Designing a nanobody against an HTH araC/xylS-type domain-containing protein from Hyphomicrobiales

Target sequence: MIEQASAGTSLQAARRLIEANVPEPDLGPEFLCQRLGMSRAKLYRLFEPIGGVGAYIQQRRLTRAYHALTDPAQAHLYVGIIATRCGFGSASVFSRAFRQAFGLSPTDLRATHHHPDADNTNHADDNAFTSMRRQLLGMGAGRG

Starting nanobody, numbered sequentially along the chain: EVQLVESGGGLVQAGGSLRLSCVASGITLGRFNMAWYRQPPGNERDWVATINVFNTYYADSVKGRFTVSRDNAKNTLYLQMNSLEPEDTATYYCWDVWTQIWGQGTLVTVSS

Co-folded model of the target and the binder:
């Protein structure tokens, strides 16, 4: 029942730091270790119960993107711009991850909540995005 | 709304095996990250294992004995528990990391 009560102070600090820095291109294990004063091994173990630090960062980015896609004040922004502002550098990686998490494409979600003629899909450059985000996303239990 | 229902608990002798199931309903979000926790009698709830799209993670006390897996077509999370010890006696819960919804729990009793 009370998972929140068993969470350590270090985990809460790490989660707050991640949330504050979702848009930052440098957000990742090194960034967190430097700011929190902990080793990579400690950071990885800290996040194991919630699926690993990479998966958690992706979850926060996708959640923020969901809210941005459904926010009327951001209806004028291209889907690709929203993805980039949430820390994604590849539109294809973003779209696949978003569909996996929410069950529909970003474009379809926007169409449900906004006028379709205001929703333009743009791509972020896959190369500029790939190396940093792949280190954060999709790596897991074998890293321990 | 997310609902999680565990089953498969029971009484087993030390050294034995059990397979727990957690059936999820109402979820598109819960497939991303799911976990098993356990609460020994009179104690706090302890993390056991977590599975996401790519990886699995285990508490040190269960590594090599427990395996978490899932069947997305059935929206079901599994925990295969082998080489059970009396210290594994607990109510086992599944947990959806994203929505933070808990199941009702299934009791596992390991006798010596």
């Amino acid at each position: 029942m009370i998972e929140q009560a068993s969470a350590g102070t270090s985990l809460q600090a790490a989660r707050r730091l991640i949330e504050a820095n979702v848009p930052e291109p440098d957000l990742g294990p090194e960034f967190l270790c430097q700011r929190l004063g902990m080793s990579r091994a400690k950071l990885y173990r800290l996040f194991e119960p919630i699926g690993g630090v990479g998966a958690y960062i992706q979850q926060r980015r996708l959640t923020r993107a969901y809210h941005a896609l459904t926010d009327p004040a951001q209806a004028h922004l291209y889907v690709g711009i929203i993805a980039t502002r949430c820390g994604f550098g590849s539109a294809s990686v973003f779209s696949r991850a978003f569909r996996q998490a929410f069950g529909l494409s970003p474009t379809d979600l926007r169409a449900t909540h906004h006028h379709p003629d205001a929703d333009n899909t743009n791509h972020a450059d896959d190369n500029a995005f790939t190396s940093m985000r792949r280190q954060l996303l999709g790596m897991g239990a074998g890293r321990g | 709304e997310v609902q999680l229902v565990e089953s498969g608990g029971g009484l087993v002798q030390a050294g034995g095996s059990l397979r727990l199931s957690c059936v999820a309903s109402g979820i598109t979000l819960g497939r991303f990250n799911m976990a098993w926790y356990r609460q020994p009698p009179g104690n706090e709830r302890d993390w056991v294992a977590t599975i996401n799209v790519f990886n699995t993670y285990y508490a040190d006390s269960v590594k090599g004995r427990f395996t978490v897996s899932r069947d997305n077509a059935k929206n079901t999370l599994y925990l295969q528990m082998n080489s059970l010890e009396p210290e594994d006696t607990a109510t086992y819960y599944c947990w959806d990391v994203w929505t933070q919804i808990w199941g009702q729990g299934t009791l596992v009793t390991v006798s010596s």

All structures and outcomes here are computed predictions, and real binding may differ.

1. Problem: Is the W98L candidate expected to bind the target worse than the starting nanobody? Solution: Yes, worse. The binder's Trp98, in CDR3, rests against the target's Gln59, Leu62, Ala101 and Phe102, and with leucine the model cannot place the binder reliably. Leucine is hydrophobic too, but probably too small to cover this patch as the broad indole ring does. The starting nanobody remains the working design.

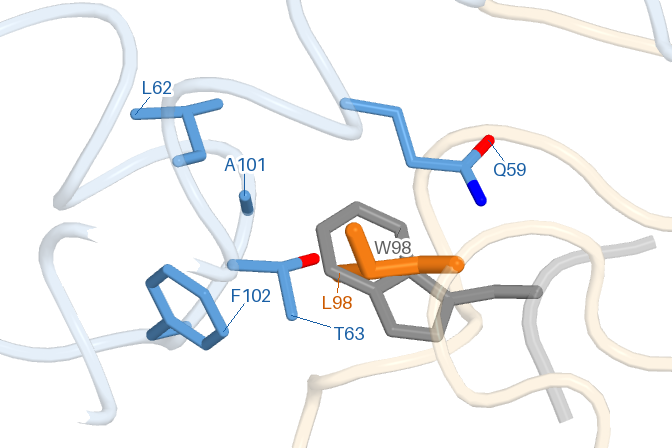
W98L beside target Gln59, Leu62, Ala101 and Phe102, with the old side chain gray, the new one orange and target residues blue. These views use one predicted model apiece and draw its polar contacts as dashes; the text goes by what most predictions agree on, which may be fewer bonds.

2. Problem: Were the binder to carry F54T/N55I/W98T, how would it fare against the working design? Solution: Likely far worse. The binder's Phe54 and Asn55, in CDR2, have no lasting contacts to lose, whereas threonine removes the Trp98 ring again, and the pose becomes uncertain. Losing that ring is a plausible cause, though the CDR2 swaps may add to the damage. None is kept.

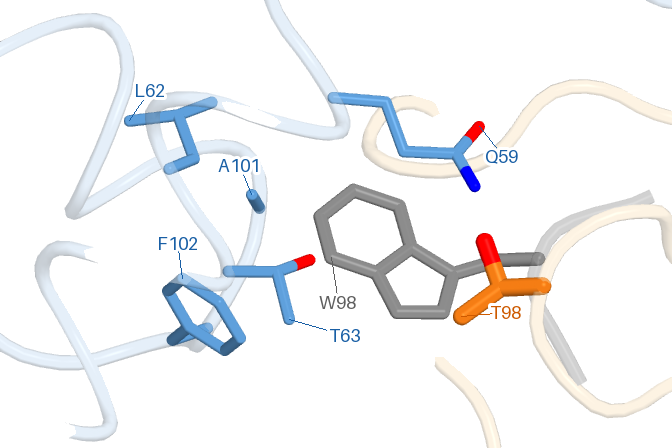
W98T, laid onto the earlier pose, near target Gln59, Leu62, Ala101 and Phe102.

3. Problem: Would L29G/V53I/Y57R be predicted to bind less well than the working design? Solution: Yes, less well. The binder's Leu29, in CDR1, leans on target Phe102. In CDR2, Val53 grazes target Gln100, and Tyr57 lies over target Glu48, Gly51 and Gly52. Glycine removes a hydrophobic side chain, and arginine replaces a flat ring with a flexible, charged one. Either could explain why no dependable pose emerges, and all three swaps are dropped.

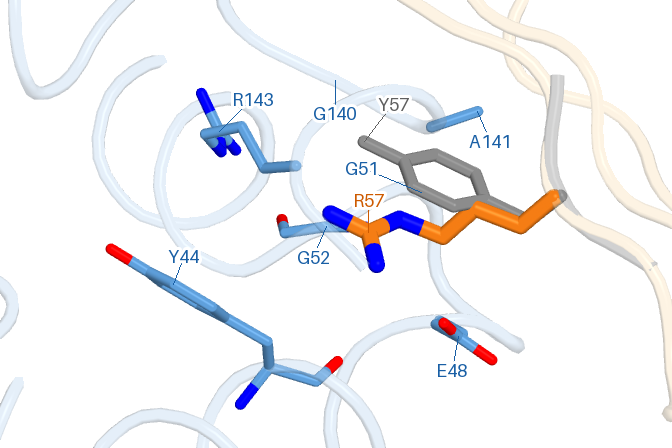
Y57R, laid onto the earlier pose, near target Glu48, Gly51 and Gly52.

4. Problem: We need a binder at least as good as the working design. Does F54Y clear that bar? Solution: Yes, it is predicted to surpass it. The swap adds a hydroxyl to a CDR2 ring, and the binder shifts on the target. Neither phenylalanine nor tyrosine holds a steady contact here, so the contacts do not explain the gain. The F54Y candidate becomes the working design.

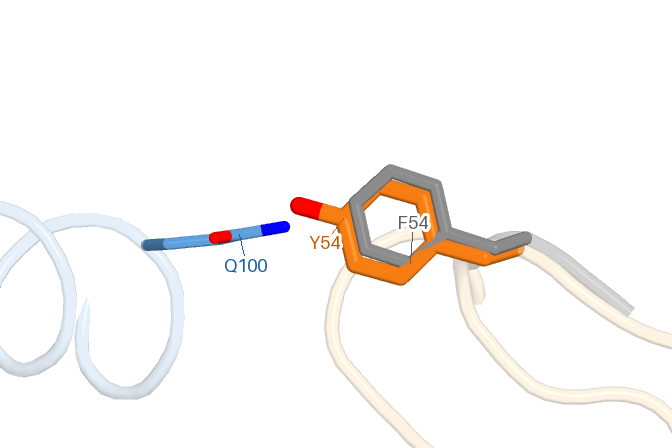
F54Y near target Gln100, with the old binder laid onto the new pose.

5. Problem: Is I27H/T50W/Y58K going to bind worse in the prediction? Solution: Yes, far worse. The binder's Thr50, in CDR2, sits against Pro49 in a target loop and hydrogen-bonds to its backbone. Binder Tyr58 only brushes target Glu48, and Ile27 in CDR1 has no regular partner. The candidate finds no convincing position, perhaps because tryptophan is too bulky for threonine's place, although the swaps cannot be judged separately. The working design stands.

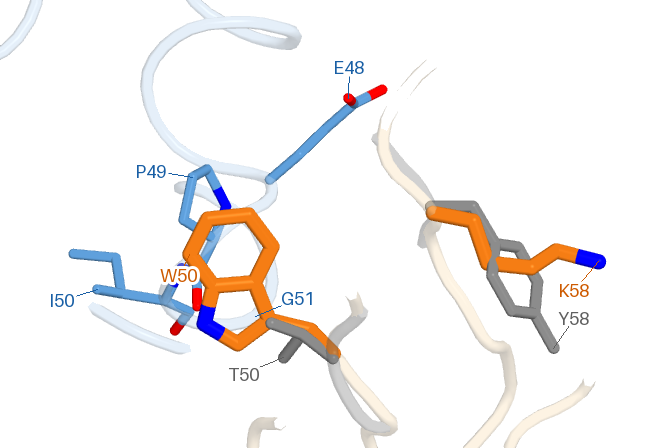
T50W and Y58K, laid onto the earlier pose, beside target Glu48, Pro49, Ile50 and Gly51.

6. Problem: With T28Y/R31H/N52F, how would the binder compare with the working design? Solution: Likely much worse. In CDR1, the binder's Thr28 has no stable contact, but Arg31 lies against target Gln100 and hydrogen-bonds to its backbone. In CDR2, Asn52 bonds to the backbone of target Gly51. Histidine lacks arginine's reach and phenylalanine's ring cannot make asparagine's bond, which may be why the model no longer settles on a pose. These swaps are discarded.

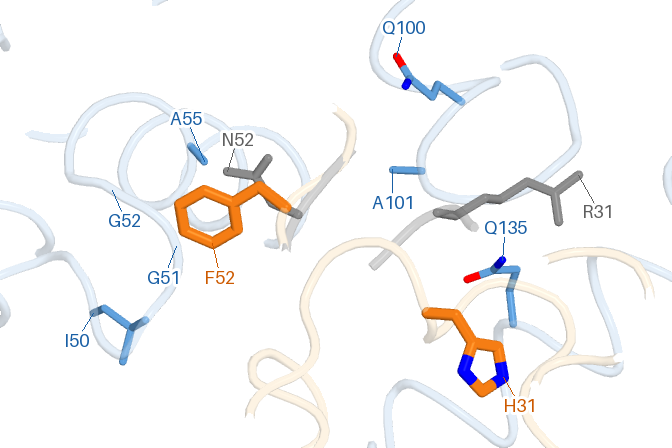
N52F and R31H, laid onto the earlier pose, near target Gly51, Gly52, Gln100 and Ala101.

7. Problem: Would A35L be expected to bind less well than the working design? Solution: Yes, much less well. The binder's Ala35, at the end of CDR1, makes only glancing contact with target Pro49. That might look like a gap to fill, yet leucine leaves the binder's placement in doubt. The likely reading is that a larger side chain crowds the target loop or its own neighbours. Alanine stays.

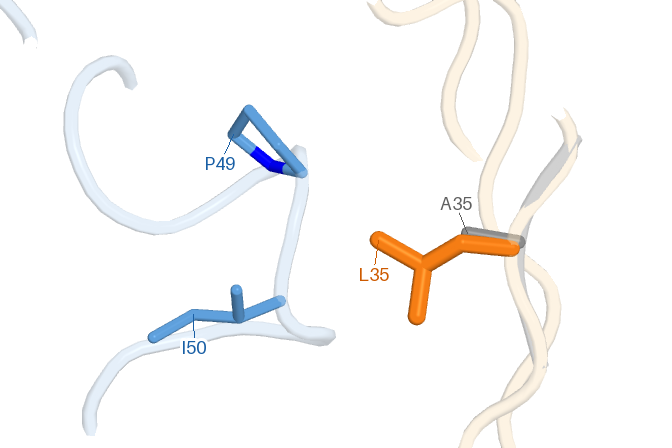
A35L, laid onto the earlier pose, beside target Pro49 and Ile50.

8. Problem: Does G26R meet the bar set by the working design? Solution: Yes, it is predicted to roughly match it. The pose moves, but neither glycine nor arginine at this CDR1 position engages the target consistently. A long, charged side chain seems to be tolerated here without adding anything. With no gain, the working design keeps Gly26.

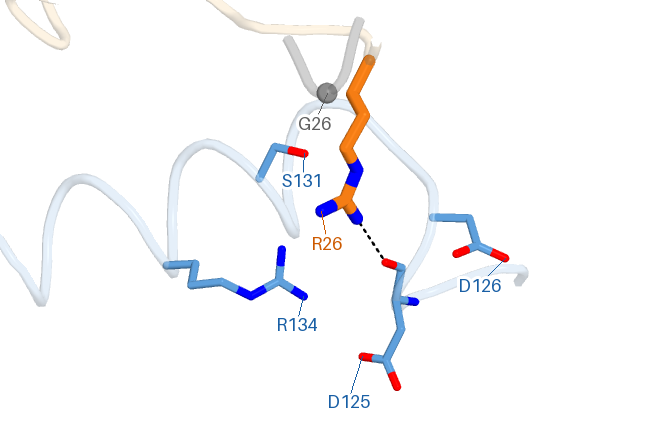
G26R near target Asp125, Asp126, Ser131 and Arg134, with the old binder laid onto the new pose.

9. Problem: Should we expect N33Y to bind the target worse? Solution: Yes, far worse. The binder's Asn33, in CDR1, hydrogen-bonds to the backbone of target Ile50, and with tyrosine no trustworthy pose is found. Tyrosine can form hydrogen bonds too, but its hydroxyl sits at the far end of a rigid ring, probably in the wrong place to stand in for the short amide. Asn33 is retained.

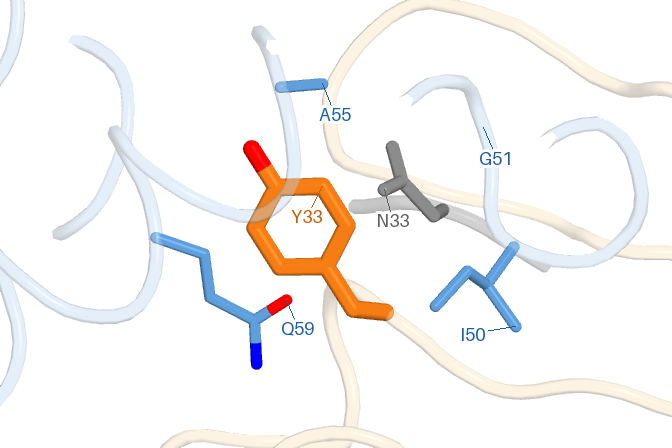
N33Y beside target Ile50, Gly51, Ala55 and Gln59.

10. Problem: How would a binder carrying R31N/N33A/Y57R fare relative to the working design? Solution: Likely far worse. Three contacting binder residues change at once: Arg31, bonded to the backbone of target Gln100; Asn33, bonded to that of target Ile50; and Tyr57, now resting on target Glu48 and Gly51. The resulting pose is unreliable. Alanine's side chain cannot hydrogen-bond, which fits a need for Asn33, but the other swaps may share the blame. Nothing is carried forward.

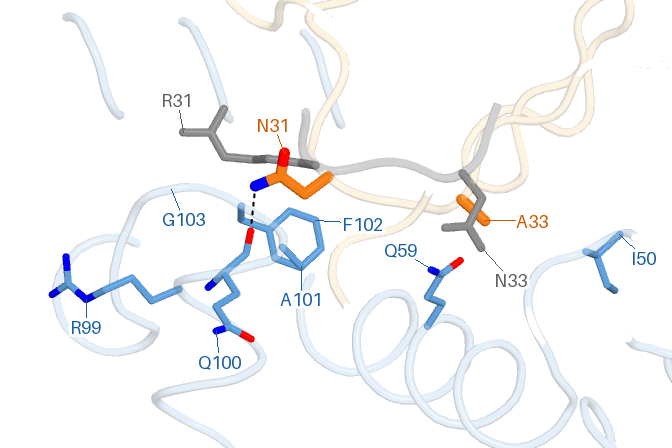
R31N and N33A near target Ile50, Gln59, Gln100 and Ala101.

11. Problem: Would V97Y bind less well than the working design, as modelled? Solution: Yes, by a wide margin. The binder's Val97, in CDR3, nestles against target Ile50, a natural pairing of branched hydrophobic side chains. With tyrosine, the model loses track of where the binder belongs. The longer ring with its polar tip probably does not fit the space that valine fills, so valine stays.

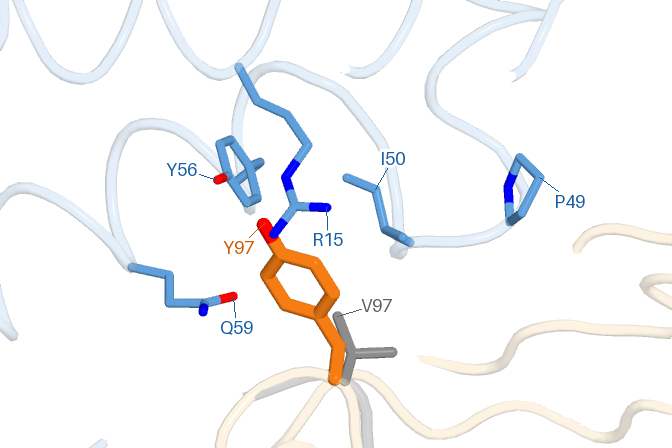
V97Y, laid onto the earlier pose, near target Pro49, Ile50, Tyr56 and Gln59.

12. Problem: We want a candidate no weaker than the working design. Does N33L qualify? Solution: No, it is predicted to fall far short. Leucine is close to asparagine in size, but its side chain cannot bond to the backbone of target Ile50, and the pose is again unresolved. Taken with tyrosine, this suggests that binder position 33 needs a polar group at the right distance, and that similar bulk is not enough. The swap is rejected.

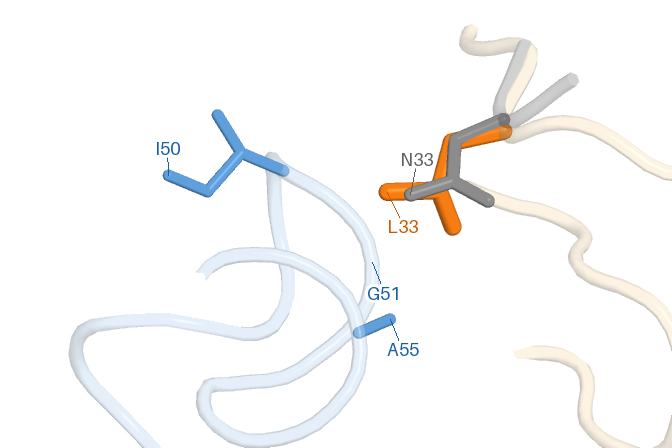
N33L, laid onto the earlier pose, beside target Ile50, Gly51 and Ala55.

13. Problem: Is G26S/Y54P/D96Y predicted to bind the target worse? Solution: Yes, far worse. None of the binder's Gly26, Tyr54 and Asp96 holds a steady target contact, so lost contacts do not explain why the candidate has no clear pose. Proline may distort CDR2, or tyrosine may disturb CDR3 between the contacting Trp95 and Val97, but neither idea is tested alone. The working design is unchanged.

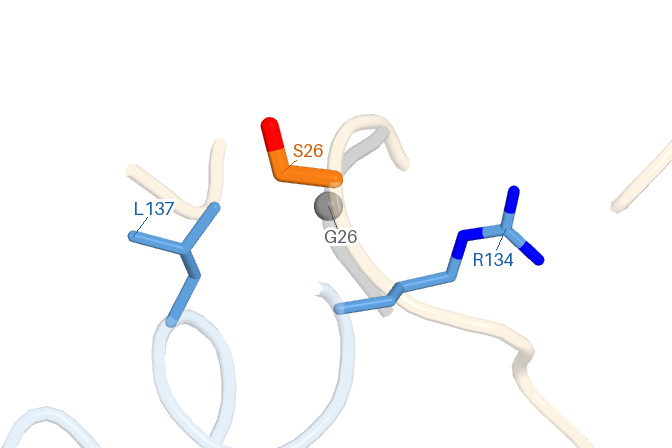
G26S, laid onto the earlier pose, near target Arg134 and Leu137.

14. Problem: Suppose the binder carries G26D/F32L/Y57N: how does it fare against the working design? Solution: Likely much worse. The binder's Gly26 has no regular partner, Phe32 in CDR1 just skims target Ala101, and Tyr57 covers target Glu48 and Gly51. The model cannot seat this candidate with any certainty. Every candidate so far that removes the Tyr57 ring does worse, which hints that it matters, though other swaps always come along. These three are set aside.

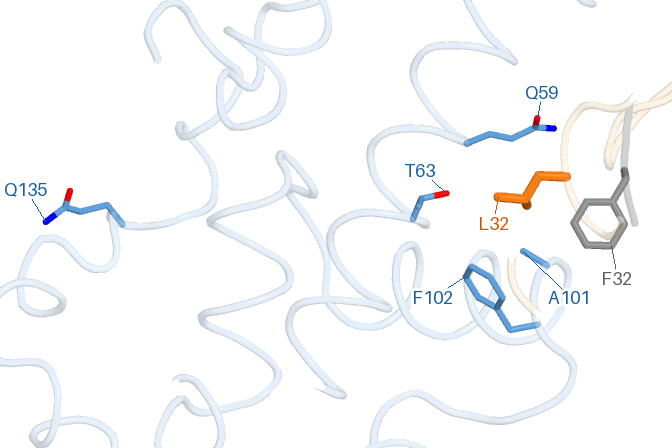
F32L near target Gln59, Thr63, Ala101 and Phe102.

15. Problem: Would I27V/V53I/Q100E be expected to bind less well than the working design? Solution: No, better. The binder's Gln100, in CDR3, has no steady partner, whereas Glu100 forms a salt bridge with target Arg15. The pose also shifts, and binder Thr28 gains a hydrogen bond to the backbone of target Ala101. Binder positions 27 and 53 make no lasting contact before or after. The new charge pair is a plausible source of the gain, but no candidate isolates it. All three swaps enter the working design.

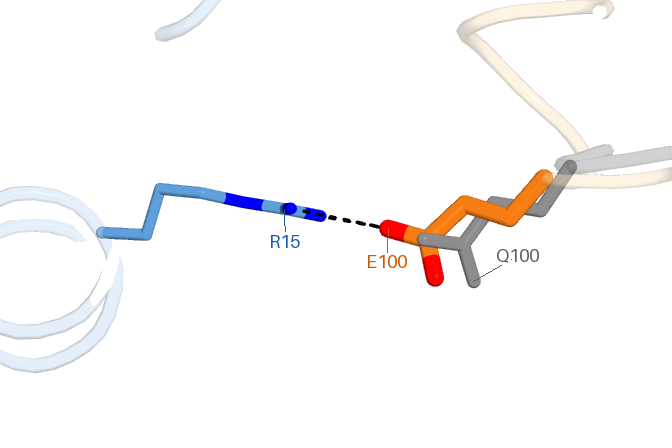
Q100E beside target Arg15.

The best design overall carries I27V/V53I/F54Y/Q100E. It is predicted to bind far better than the starting nanobody, with moderate confidence in the modelled interface.

Final sequence: EVQLVESGGGLVQAGGSLRLSCVASGVTLGRFNMAWYRQPPGNERDWVATINIYNTYYADSVKGRFTVSRDNAKNTLYLQMNSLEPEDTATYYCWDVWTEIWGQGTLVTVSS

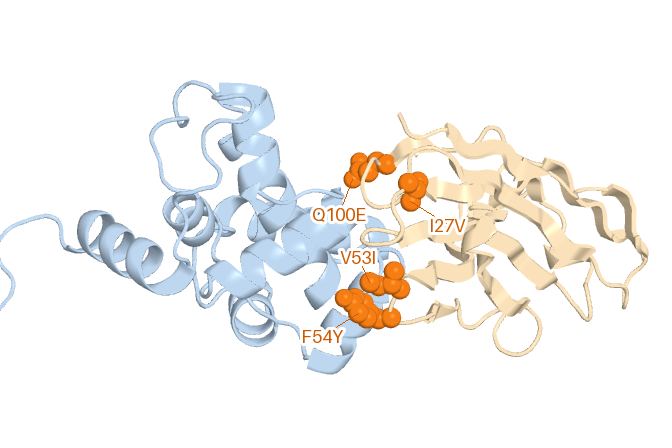
The whole final complex, with the target pale blue, the binder pale orange and the side chains that differ from the start as orange spheres.

What, then, does this target want? The predictions favor a close fit around its loop from Pro49 to Gly52. Short polar side chains on the binder bond to that loop's backbone: Asn33 to Ile50, Thr50 to Pro49 and Asn52 to Gly51. Around them, binder Trp95 and the compact Val97 meet target Ile50, the framework's Trp47 covers target Glu48 and Pro49, and binder Tyr57 lies on target Glu48 and Gly51.

On the helical patch formed by target Gln59, Leu62, Ala101 and Phe102, the predictions favor a large aromatic, the binder's Trp98, with binder Thr28 and Arg31 also engaging Ala101. Acidic side chains suit the target's arginines, with binder Glu100 pairing with Arg15 and framework Asp60 with Arg45. Tyrosine is preferred to phenylalanine at binder position 54, for reasons the contacts do not reveal.

Single swaps give the clearest warnings: in the binder, the predictions disfavor shrinking Trp98, replacing the Asn33 amide, or adding bulk at Ala35 or Val97. Changes to Arg31, Thr50, Asn52 and Tyr57 also look risky, though that evidence comes only from combined swaps.